Reshaping an antibody against a bacterial cytochrome c domain

The target is a cytochrome c domain-containing protein from Gammaproteobacteria. The site is a largely helical surface, with hydrophobic side chains lying among acidic and polar ones, and the binder is an antibody Fv.

Target sequence: MYNFRLVMMKKYVLAVFFVTTMSFSLSALSETSAGEGEAMYQALGCSSCHGKDGHSEDDNYPSLAGRSSDWIVQQLEAFQSGERENPVMSAMAPMSEGFERVIADYLSSLEL

Starting antibody: VH: EVQLVESGGGLVQPGGSLRLSCAASGFTFSKHSMSWVRQAPGKGLEWVSVIRGNGNTYYADSVKGRFTISRHNSKNTLYLQMNSLRAEDTAVYYCARGPFLFLVWGQGTTVTVSS VL: DIVMTQSPSFLSASVGDRVTITCRASQGINTGLAWYQQKPGKAPKLLIYAASILQSGVPSRFSGSGSGTEFTLTISSLQPEDFATYYCQQFYDYRSLTFGQGTKLEIK

In silico complex, binder last:
């Protein structure tokens, strides 16, 4: 999945005019998505347990940085539906309604 | 077309009870948290209660123990049971979609608590 | 409960003016703040969430800033349709959402 996006960007680097336009467009789109995800991760208080940059400092809370975006969305949705239960996350995950993908994409983009 | 339509408001005496309904359409009701927000005449907004898709509920301190939020997912309907009503509960009651950001609102239903 | 205090409660301004409305939280709420606009007889409309993110379809003359306990809503050049009441709302405490008292913006 990620390899196709990397290959696409490499192909466009060789065209000076198109490379500049395509790089800007891809960068702007990527930064907008990651920026909203980071903003919501912080605004919802996720960082107080899972760490400012997705690296938890408490063994009771898993680190989320670099985890699969699809997996993170699946877990948030599981807590929201009651399929997965945890006293803290069952209360917190519903607050991510409408923002699951952008938060997950942000966390997935972070270094392990 | 996303729509929320409240009903059940009216005049009730202090200590009385009233049940509000909110009919939802145009979205998958069972997947969304639903909230009640009220506004007293000439006053600001006050969040009242939320119910999550998983059934978890939260209430403002001013209504805890007196109000009960509930939903019937197959009927696409949100409810607010209001007991032990007080004069300060007089307000327009809105239903809104969401746990904390309210993009979709109903038109409101008016509750008047007066002798 | 987290108390949200808006200032001023009332603001008079002319079309074209820059205005700033302040919201203060009784404790730190990071960026867990939203701004709403309400016109008489209408339900509120979301303008800004996470303190600074502009909701889709909201004019770019609206902006928000702040974190922790101090937040501002700025309208860079007032238009006739901007005369309304504005509310801040914290969503940091998921158990008990609270609104500010409101700021009524009227034409001078």
């Amino acid at each position: 999945m990620y390899n196709f996006r990397l290959v696409m960007m490499k192909k466009y680097v060789l065209a000076v005019f198109f490379v500049t336009t395509m790089s800007f467009s891809l960068s702007a789109l990527s930064e907008t998505s990651a920026g909203e995800g980071e903003a919501m991760y912080q605004a919802l208080g996720c960082s107080s347990c899972h760490g400012k940059d997705g690296h938890s400092e408490d063994d009771n809370y898993p680190s989320l940085a670099g985890r699969s975006s699809d997996w993170i969305v699946q877990q948030l949705e599981a807590f929201q539906s009651g399929e997965r239960e945890n006293p803290v996350m069952s209360a917190m995950a519903p607050m991510s309604e409408g923002f699951e993908r952008v938060i997950a994409d942000y966390l997935s983009s972070l270094e392990l | 077309e996303v729509q929320l339509v409240e009903s059940g408001g009216g005049l009730v005496q202090p200590g009385g009870s009233l049940r509000l309904s909110c009919a939802a359409s145009g979205f998958t009701f069972s997947k969304h948290s639903m909230s009640w927000v009220r506004q007293a005449p000439g006053k600001g907004l006050e969040w009242v209660s939320v119910i999550r898709g998983n059934g978890n509920t939260y209430y403002a301190d001013s209504v805890k123990g007196r109000f009960t939020i509930s939903r019937h997912n197959s009927k696409n309907t949100l409810y607010l049971q209001m007991n032990s009503l007080r004069a300060e509960d007089t307000a327009v009651y809105y239903c809104a979609r969401g746990p904390f950001l309210f993009l979709v609102w109903g038109q409101g239903t008016t509750v008047t608590v007066s002798s | 409960d987290i108390v949200m205090t808006q200032s001023p409660s009332f603001l008079s301004a002319s079309v074209g003016d820059r205005v700033t409305i302040t919201c203060r939280a009784s404790q730190g709420i990071n960026t867990g703040l939203a701004w709403y606009q309400q016109k008489p007889g209408k339900a509120p409309k979301l303008l800004i969430y996470a303190a600074s993110i502009l909701q889709s379809g909201v004019p770019s003359r609206f902006s928000g800033s702040g974190s922790g306990t101090e937040f501002t809503l700025t309208i860079s050049s007032l238009q006739p349709e901007d005369f309304a009441t504005y509310y801040c709302q914290q969503f940091y405490d998921y158990r008990s959402l609270t609104f500010g008292q409101g700021t009524k913006l009227e034409i001078k």

All the structures and effects described here come from computational prediction, not from measurement. Numbering runs sequentially along each chain, without an antibody numbering scheme. Antibody residues are marked VH or VL, and unmarked residues belong to the target. Each candidate is made from the incumbent, the best design so far, and compared with it.

The first candidate pairs VH S33L with VH G53R. VH Ser33 hydrogen-bonds to Glu97, including through backbone, while VH Gly53 only grazes Gln80. It would seem that the pair leaves predicted affinity far lower. No reliable binding pose emerges. Leucine lacks serine's hydroxyl, a plausible cost beside a carboxylate, but either mutation could be responsible.

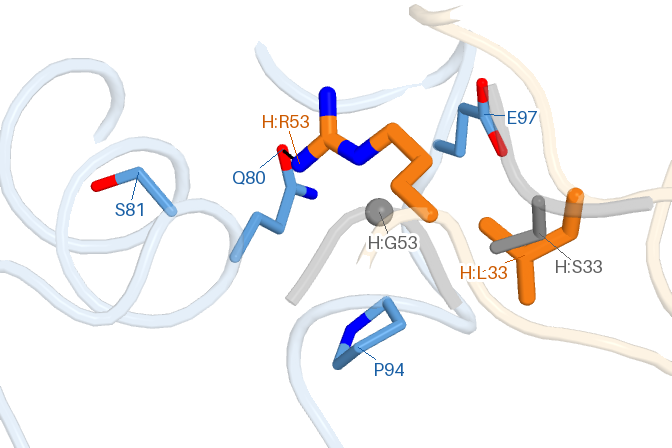
VH S33L and G53R near Gln80, Pro94 and Glu97, with old side chains in gray, new ones in orange and target residues in blue. Only one of the repeated predictions is pictured each time, with dashes for its possible hydrogen bonds; a bond that most other predictions lack is treated as absent in the text.

VH K31F replaces a CDR-H1 lysine that lightly touches Glu97. Should the binder carry it, its predicted affinity will fall sharply. The complex cannot be modelled with confidence. Losing a positive charge near an acidic residue may matter, though so faint a contact hardly explains the drop.

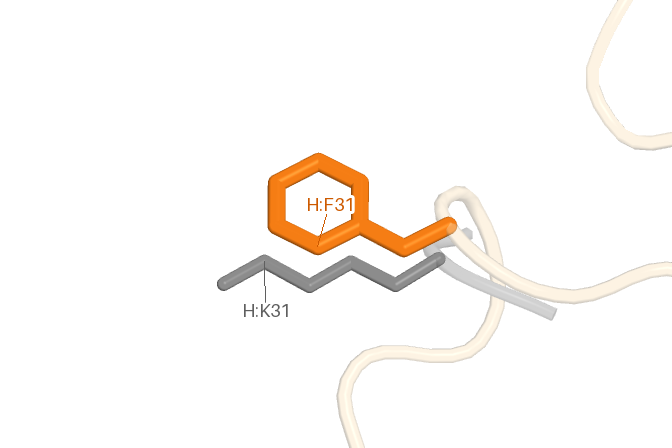
VH K31F, with no target residue close enough to be drawn.

VH S33D changes the serine bonded to Glu97, and VH N54F changes an asparagine bonded to the backbone of Phe79. One would expect this variant to bind much more weakly than the incumbent. Its placement on the target is uncertain. Aspartate could repel Glu97, and a phenyl ring cannot supply asparagine's hydrogen bond.

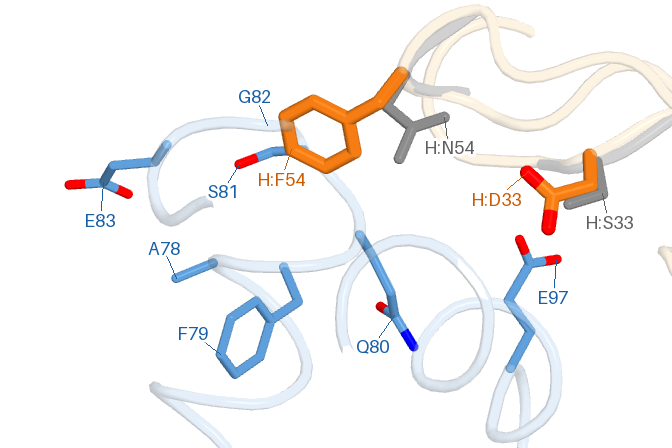
VH S33D and N54F laid onto the earlier pose, near Phe79, Gln80 and Glu97.

VH S33T, made alone, keeps a hydroxyl at that Glu97 contact and adds a methyl group. It would seem to leave predicted affinity much lower. Even this conservative change yields no dependable pose, suggesting that the position has little room for a branched side chain.

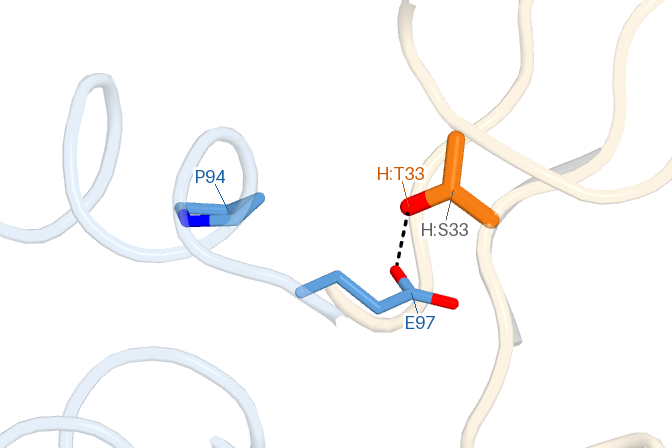
VH S33T beside Pro94 and Glu97.

The next candidate combines VL Y49T and VL A50L. The framework residue VL Tyr49 hydrogen-bonds to Glu36 and rests against Met40 and Phe99, while VL Ala50 brushes Ala39, Met40 and Ala43. Should the binder carry both mutations, its computed affinity will fall steeply. No convincing complex forms in the model. Threonine is probably too short to do the tyrosine's work, and leucine may crowd the helix.

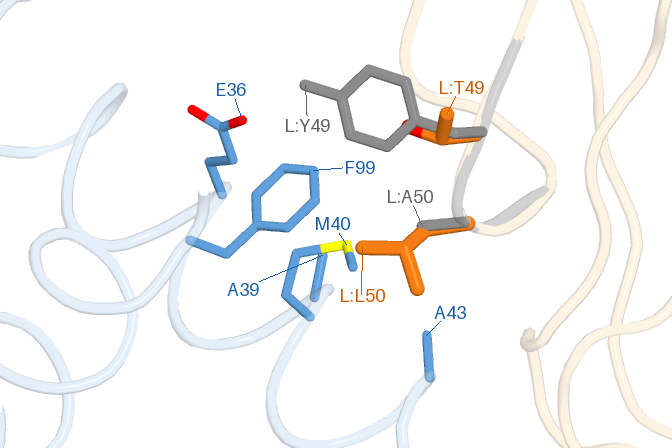
VL Y49T and A50L laid onto the earlier pose, near Glu36, Ala39, Met40, Ala43 and Phe99.

VH P99A alters a CDR-H3 proline lying against Met95 and Glu97, and VL G32N alters a glycine that skims Ala43. One would expect the variant to bind far more weakly. Its pose is unresolved. Proline and glycine both have unusual backbone preferences, so either replacement might reshape a loop.

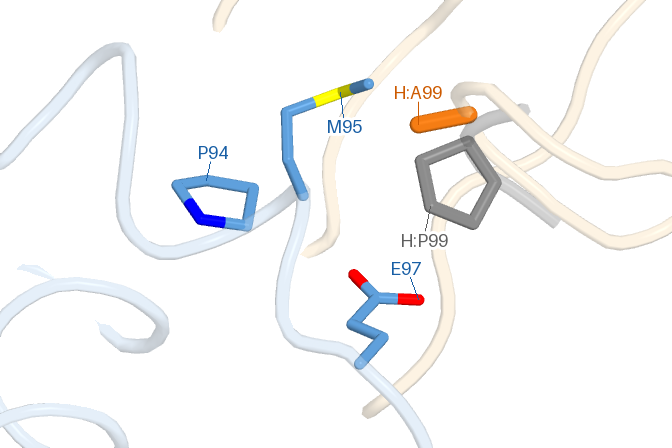
VH P99A laid onto the earlier pose, near Pro94, Met95 and Glu97.

VH G53D puts an acid in place of the glycine near Gln80, and VL Y94F removes the hydroxyl from a ring covering Ala91, Met92 and Met95. It would seem that these mutations leave predicted affinity lower. VH Asp53 sits close to the like-charged Glu97, and VL Phe94 keeps only Met95. Repulsion and lost packing probably outweigh small gains at Glu36 and Ala39.

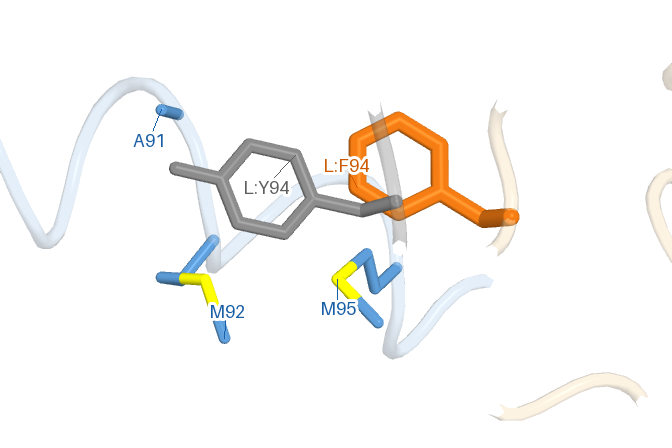
VL Y94F beside Ala91, Met92 and Met95.

VL F91L and VL Y94P replace CDR-L3 rings, the first contacting Ala43 and Leu44, the second Ala91, Met92 and Met95. Should the binder carry them, its predicted affinity will fall. The leucine scarcely reaches the target, the proline retains only Met95, and VH Phe100 loses Met40 and Phe99. A few contacts appear elsewhere, but the smaller side chains seem to leave the hydrophobic patch underfilled.

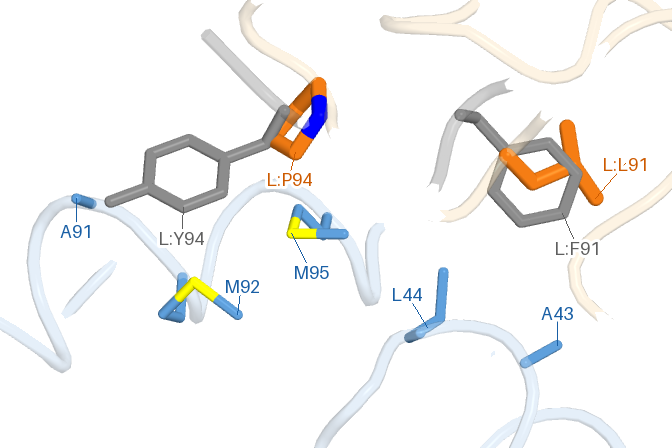
VL F91L and Y94P with Ala43, Leu44, Ala91, Met92 and Met95.

VL F91I changes only the ring over Ala43 and Leu44. One would expect this variant to bind much more weakly than the incumbent. It finds no trustworthy pose. Hydrophobicity alone appears insufficient here, perhaps because the site needs the reach and flat face of phenylalanine.

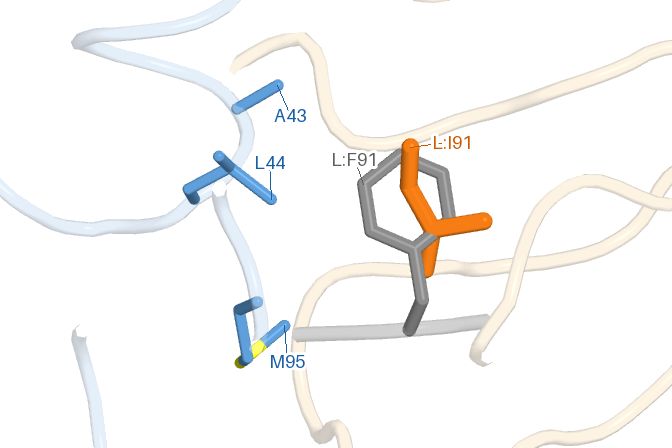
VL F91I near Ala43, Leu44 and Met95.

VH R52Y replaces a CDR-H2 arginine that leans on Pro94. It would seem to leave predicted affinity higher. The tyrosine packs against both Pro94 and Ala91 and hydrogen-bonds to the Ala91 backbone, although VH Phe100 slips away from Phe99. An aromatic face likely suits the proline ring better than a flexible, charged chain does. This candidate becomes the incumbent.

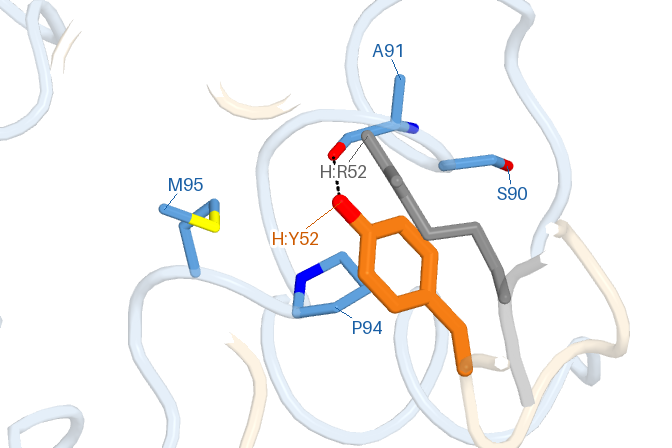
VH R52Y with Ser90, Ala91, Pro94 and Met95.

VL I53F enlarges a residue that, in this incumbent, just brushes Glu36 and Ala39. Should the binder carry it, its predicted affinity will hold about steady. The ring meets both residues more fully, but extra contact at what is probably the rim of the site brings no clear benefit. VL Ile53 stays.

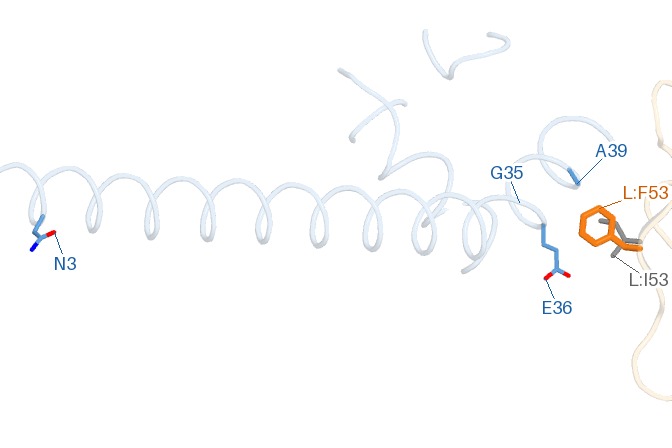
VL I53F beside Glu36 and Ala39.

VH G53R returns, now with VH F100P. The glycine grazes Gln80 and Ser81, and the phenylalanine lies against Leu44 and Met95. One would expect this variant to bind more tightly than the incumbent. VH Arg53 packs on Gln80, and VH Pro100 trades Leu44 for Glu97 and Phe99 while keeping Met95. VH His32 gains packing and a hydrogen bond with Glu97. VH Tyr52 moves from Ala91 to Met95, giving up its hydrogen bond, and VH Asn54 releases Phe79.

Proline may stiffen CDR-H3, and arginine may suit the acidic surroundings, but their contributions cannot be separated. Both are carried forward. Since arginine is accommodated here, VH S33L looks the likelier problem in the first candidate.

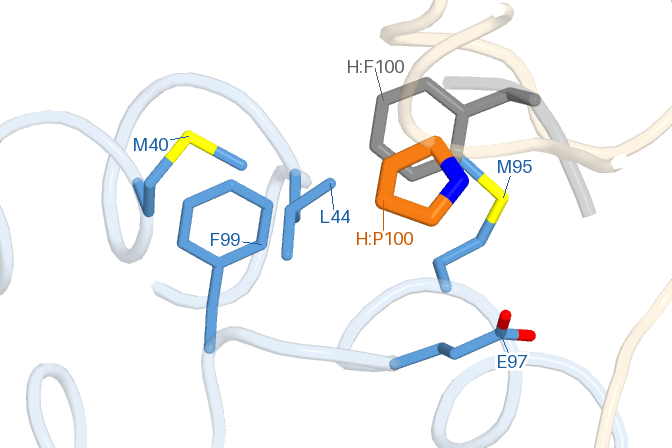
VH F100P among Met40, Leu44, Met95, Glu97 and Phe99.

VH Y52I replaces the ring now resting on Pro94 and Met95. It would seem to leave predicted affinity lower. Isoleucine holds only Pro94, VH His32 loses Glu97, and VH Asn54 loses a hydrogen bond to the Ser90 backbone. New VL Tyr94 contacts with Ala91 and Pro94 do not compensate. The broad VH Tyr52 ring may help seat its neighbours.

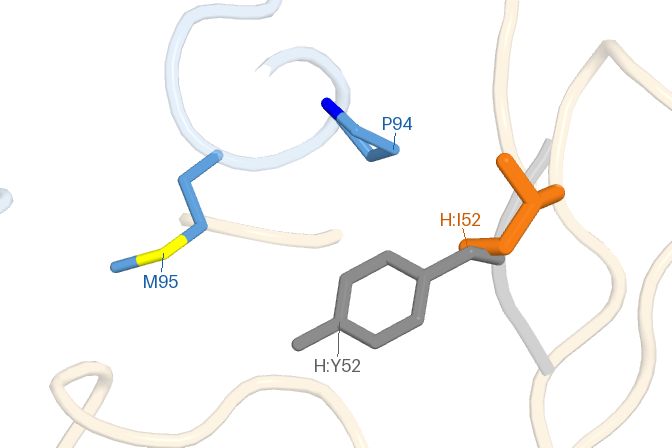
VH Y52I beside Pro94 and Met95.

VL T31Y changes a threonine that hydrogen-bonds to the backbones of Ala39 and Ala43. Should the binder carry it, its computed affinity will be roughly unchanged. Tyrosine packs against Gln42 and Ala43 instead, apparently an even exchange of hydrogen bonding for surface contact. The incumbent keeps its threonine.

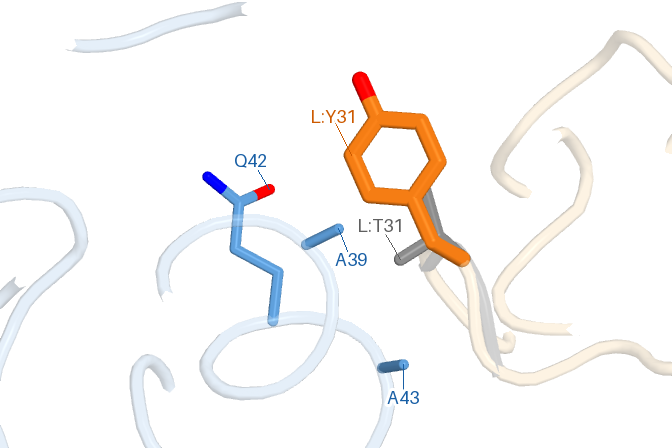
VL T31Y with Ala39, Gln42 and Ala43.

VH S33Y enlarges the serine that retains a backbone hydrogen bond with Glu97, and VH R53E reverses the charge resting on Gln80. One would expect the variant to bind far more weakly. Modelling settles on no credible pose. Crowding at VH position 33 and an acid facing an acidic surface are both plausible causes.

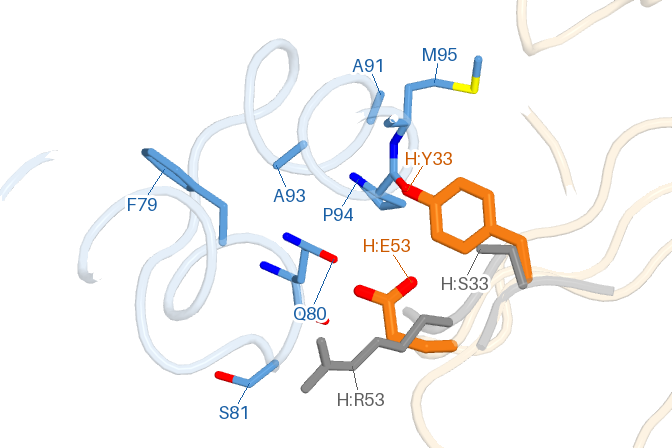
VH S33Y and R53E laid onto the earlier pose, near Phe79, Gln80, Ser81 and Pro94.

VH K31R modifies the lysine at the edge of Glu97, while VL Y49M replaces the tyrosine contacting Glu36, Met40 and Phe99. It would seem that the pair leaves predicted affinity far lower. The arginine forms a salt bridge with Glu77. Methionine still touches Glu36 and Phe99 but loses the hydrogen bond and Met40, and VL Thr31 lets go of Ala39. The missing tyrosine is the likelier cause, though it is not tested alone.

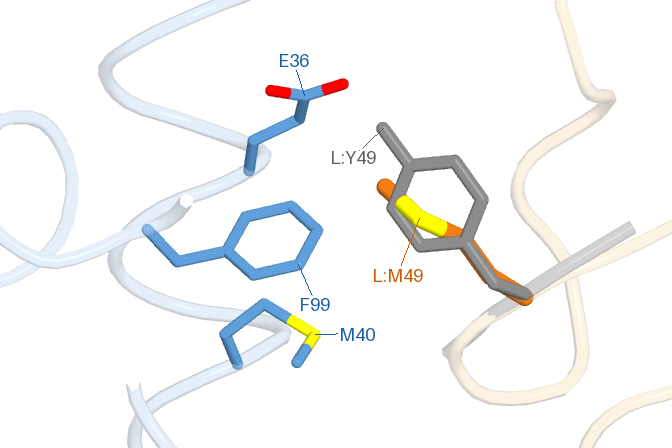
VL Y49M near Glu36, Met40 and Phe99.

VL N30T shortens an asparagine that packs against and hydrogen-bonds to Gln42. It comes with VL F91E, at a ring now contacting Met40, Ala43, Leu44 and Met95. Should the binder carry both, its predicted affinity will drop sharply. Threonine bonds to the Gln42 backbone, but glutamate merely grazes Met95, and VL Thr31 loses its bond to Ala43. Replacing a ring with a charge in this nonpolar patch is probably the main cost.

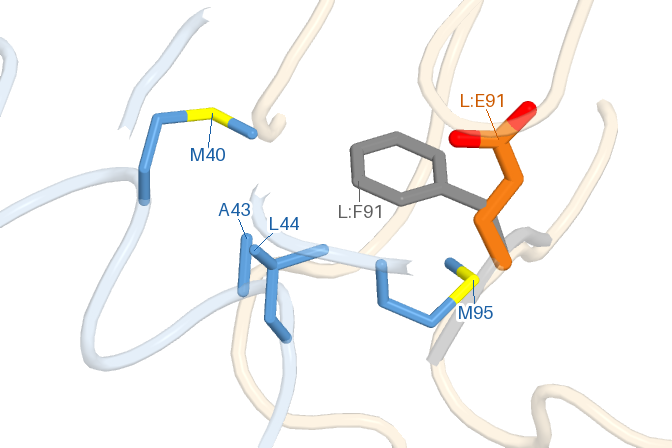
VL F91E with Met40, Ala43, Leu44 and Met95.

VH N54W replaces the asparagine bonded to the Ser90 backbone, and VL G32Y replaces the glycine beside Ala43. One would expect this variant to bind much more weakly than the incumbent. The pose shifts. Tryptophan lies against Gln80 and Ser81, tyrosine meets Met95 and bonds to the Leu44 backbone, and VH Arg53 forms a salt bridge with Glu100. However, VH His32 loses Glu97 and VH Tyr52 loses Pro94. The added bulk seems to buy new contacts by displacing more useful ones.

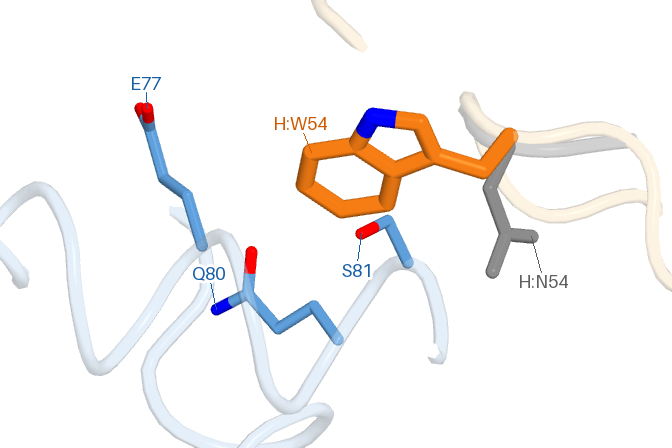
VH N54W near Glu77, Gln80 and Ser81, with the old binder laid onto the new pose.

The best design overall carries VH R52Y, G53R and F100P. It is predicted to bind far better than the starting antibody, with a confidently modelled interface.

Final antibody: VH: EVQLVESGGGLVQPGGSLRLSCAASGFTFSKHSMSWVRQAPGKGLEWVSVIYRNGNTYYADSVKGRFTISRHNSKNTLYLQMNSLRAEDTAVYYCARGPPLFLVWGQGTTVTVSS VL: DIVMTQSPSFLSASVGDRVTITCRASQGINTGLAWYQQKPGKAPKLLIYAASILQSGVPSRFSGSGSGTEFTLTISSLQPEDFATYYCQQFYDYRSLTFGQGTKLEIK

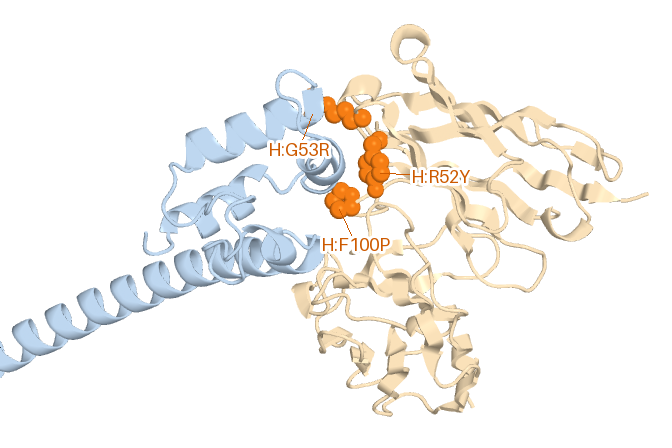
The final complex, with the target in pale blue, the binder in pale orange and the changed side chains as orange spheres.

The predictions favor aromatic cover for this target's nonpolar surface: VL Phe91 over Met40, Ala43, Leu44 and Met95, VH Tyr52 over Pro94 and Met95, and VL Tyr94 over Ala91, Met92 and Met95. VL Tyr49 adds a hydrogen bond to Glu36 while its ring meets Met40 and Phe99. Around Glu97 they favor the small VH Ser33 alongside VH His32, with VH Lys31 retained. VH Arg53 at Gln80 and VH Pro100 against Met95, Glu97 and Phe99 are favored as a pair.

VL positions 31 and 53 accept an aromatic ring without predicted gain. The models argue against enlarging VH Ser33 or exchanging the central rings for aliphatic side chains. With less certainty, because these mutations come in pairs, they also disfavor acids near Glu97 or in the hydrophobic patch, and bulky residues at VH position 54 and VL position 32.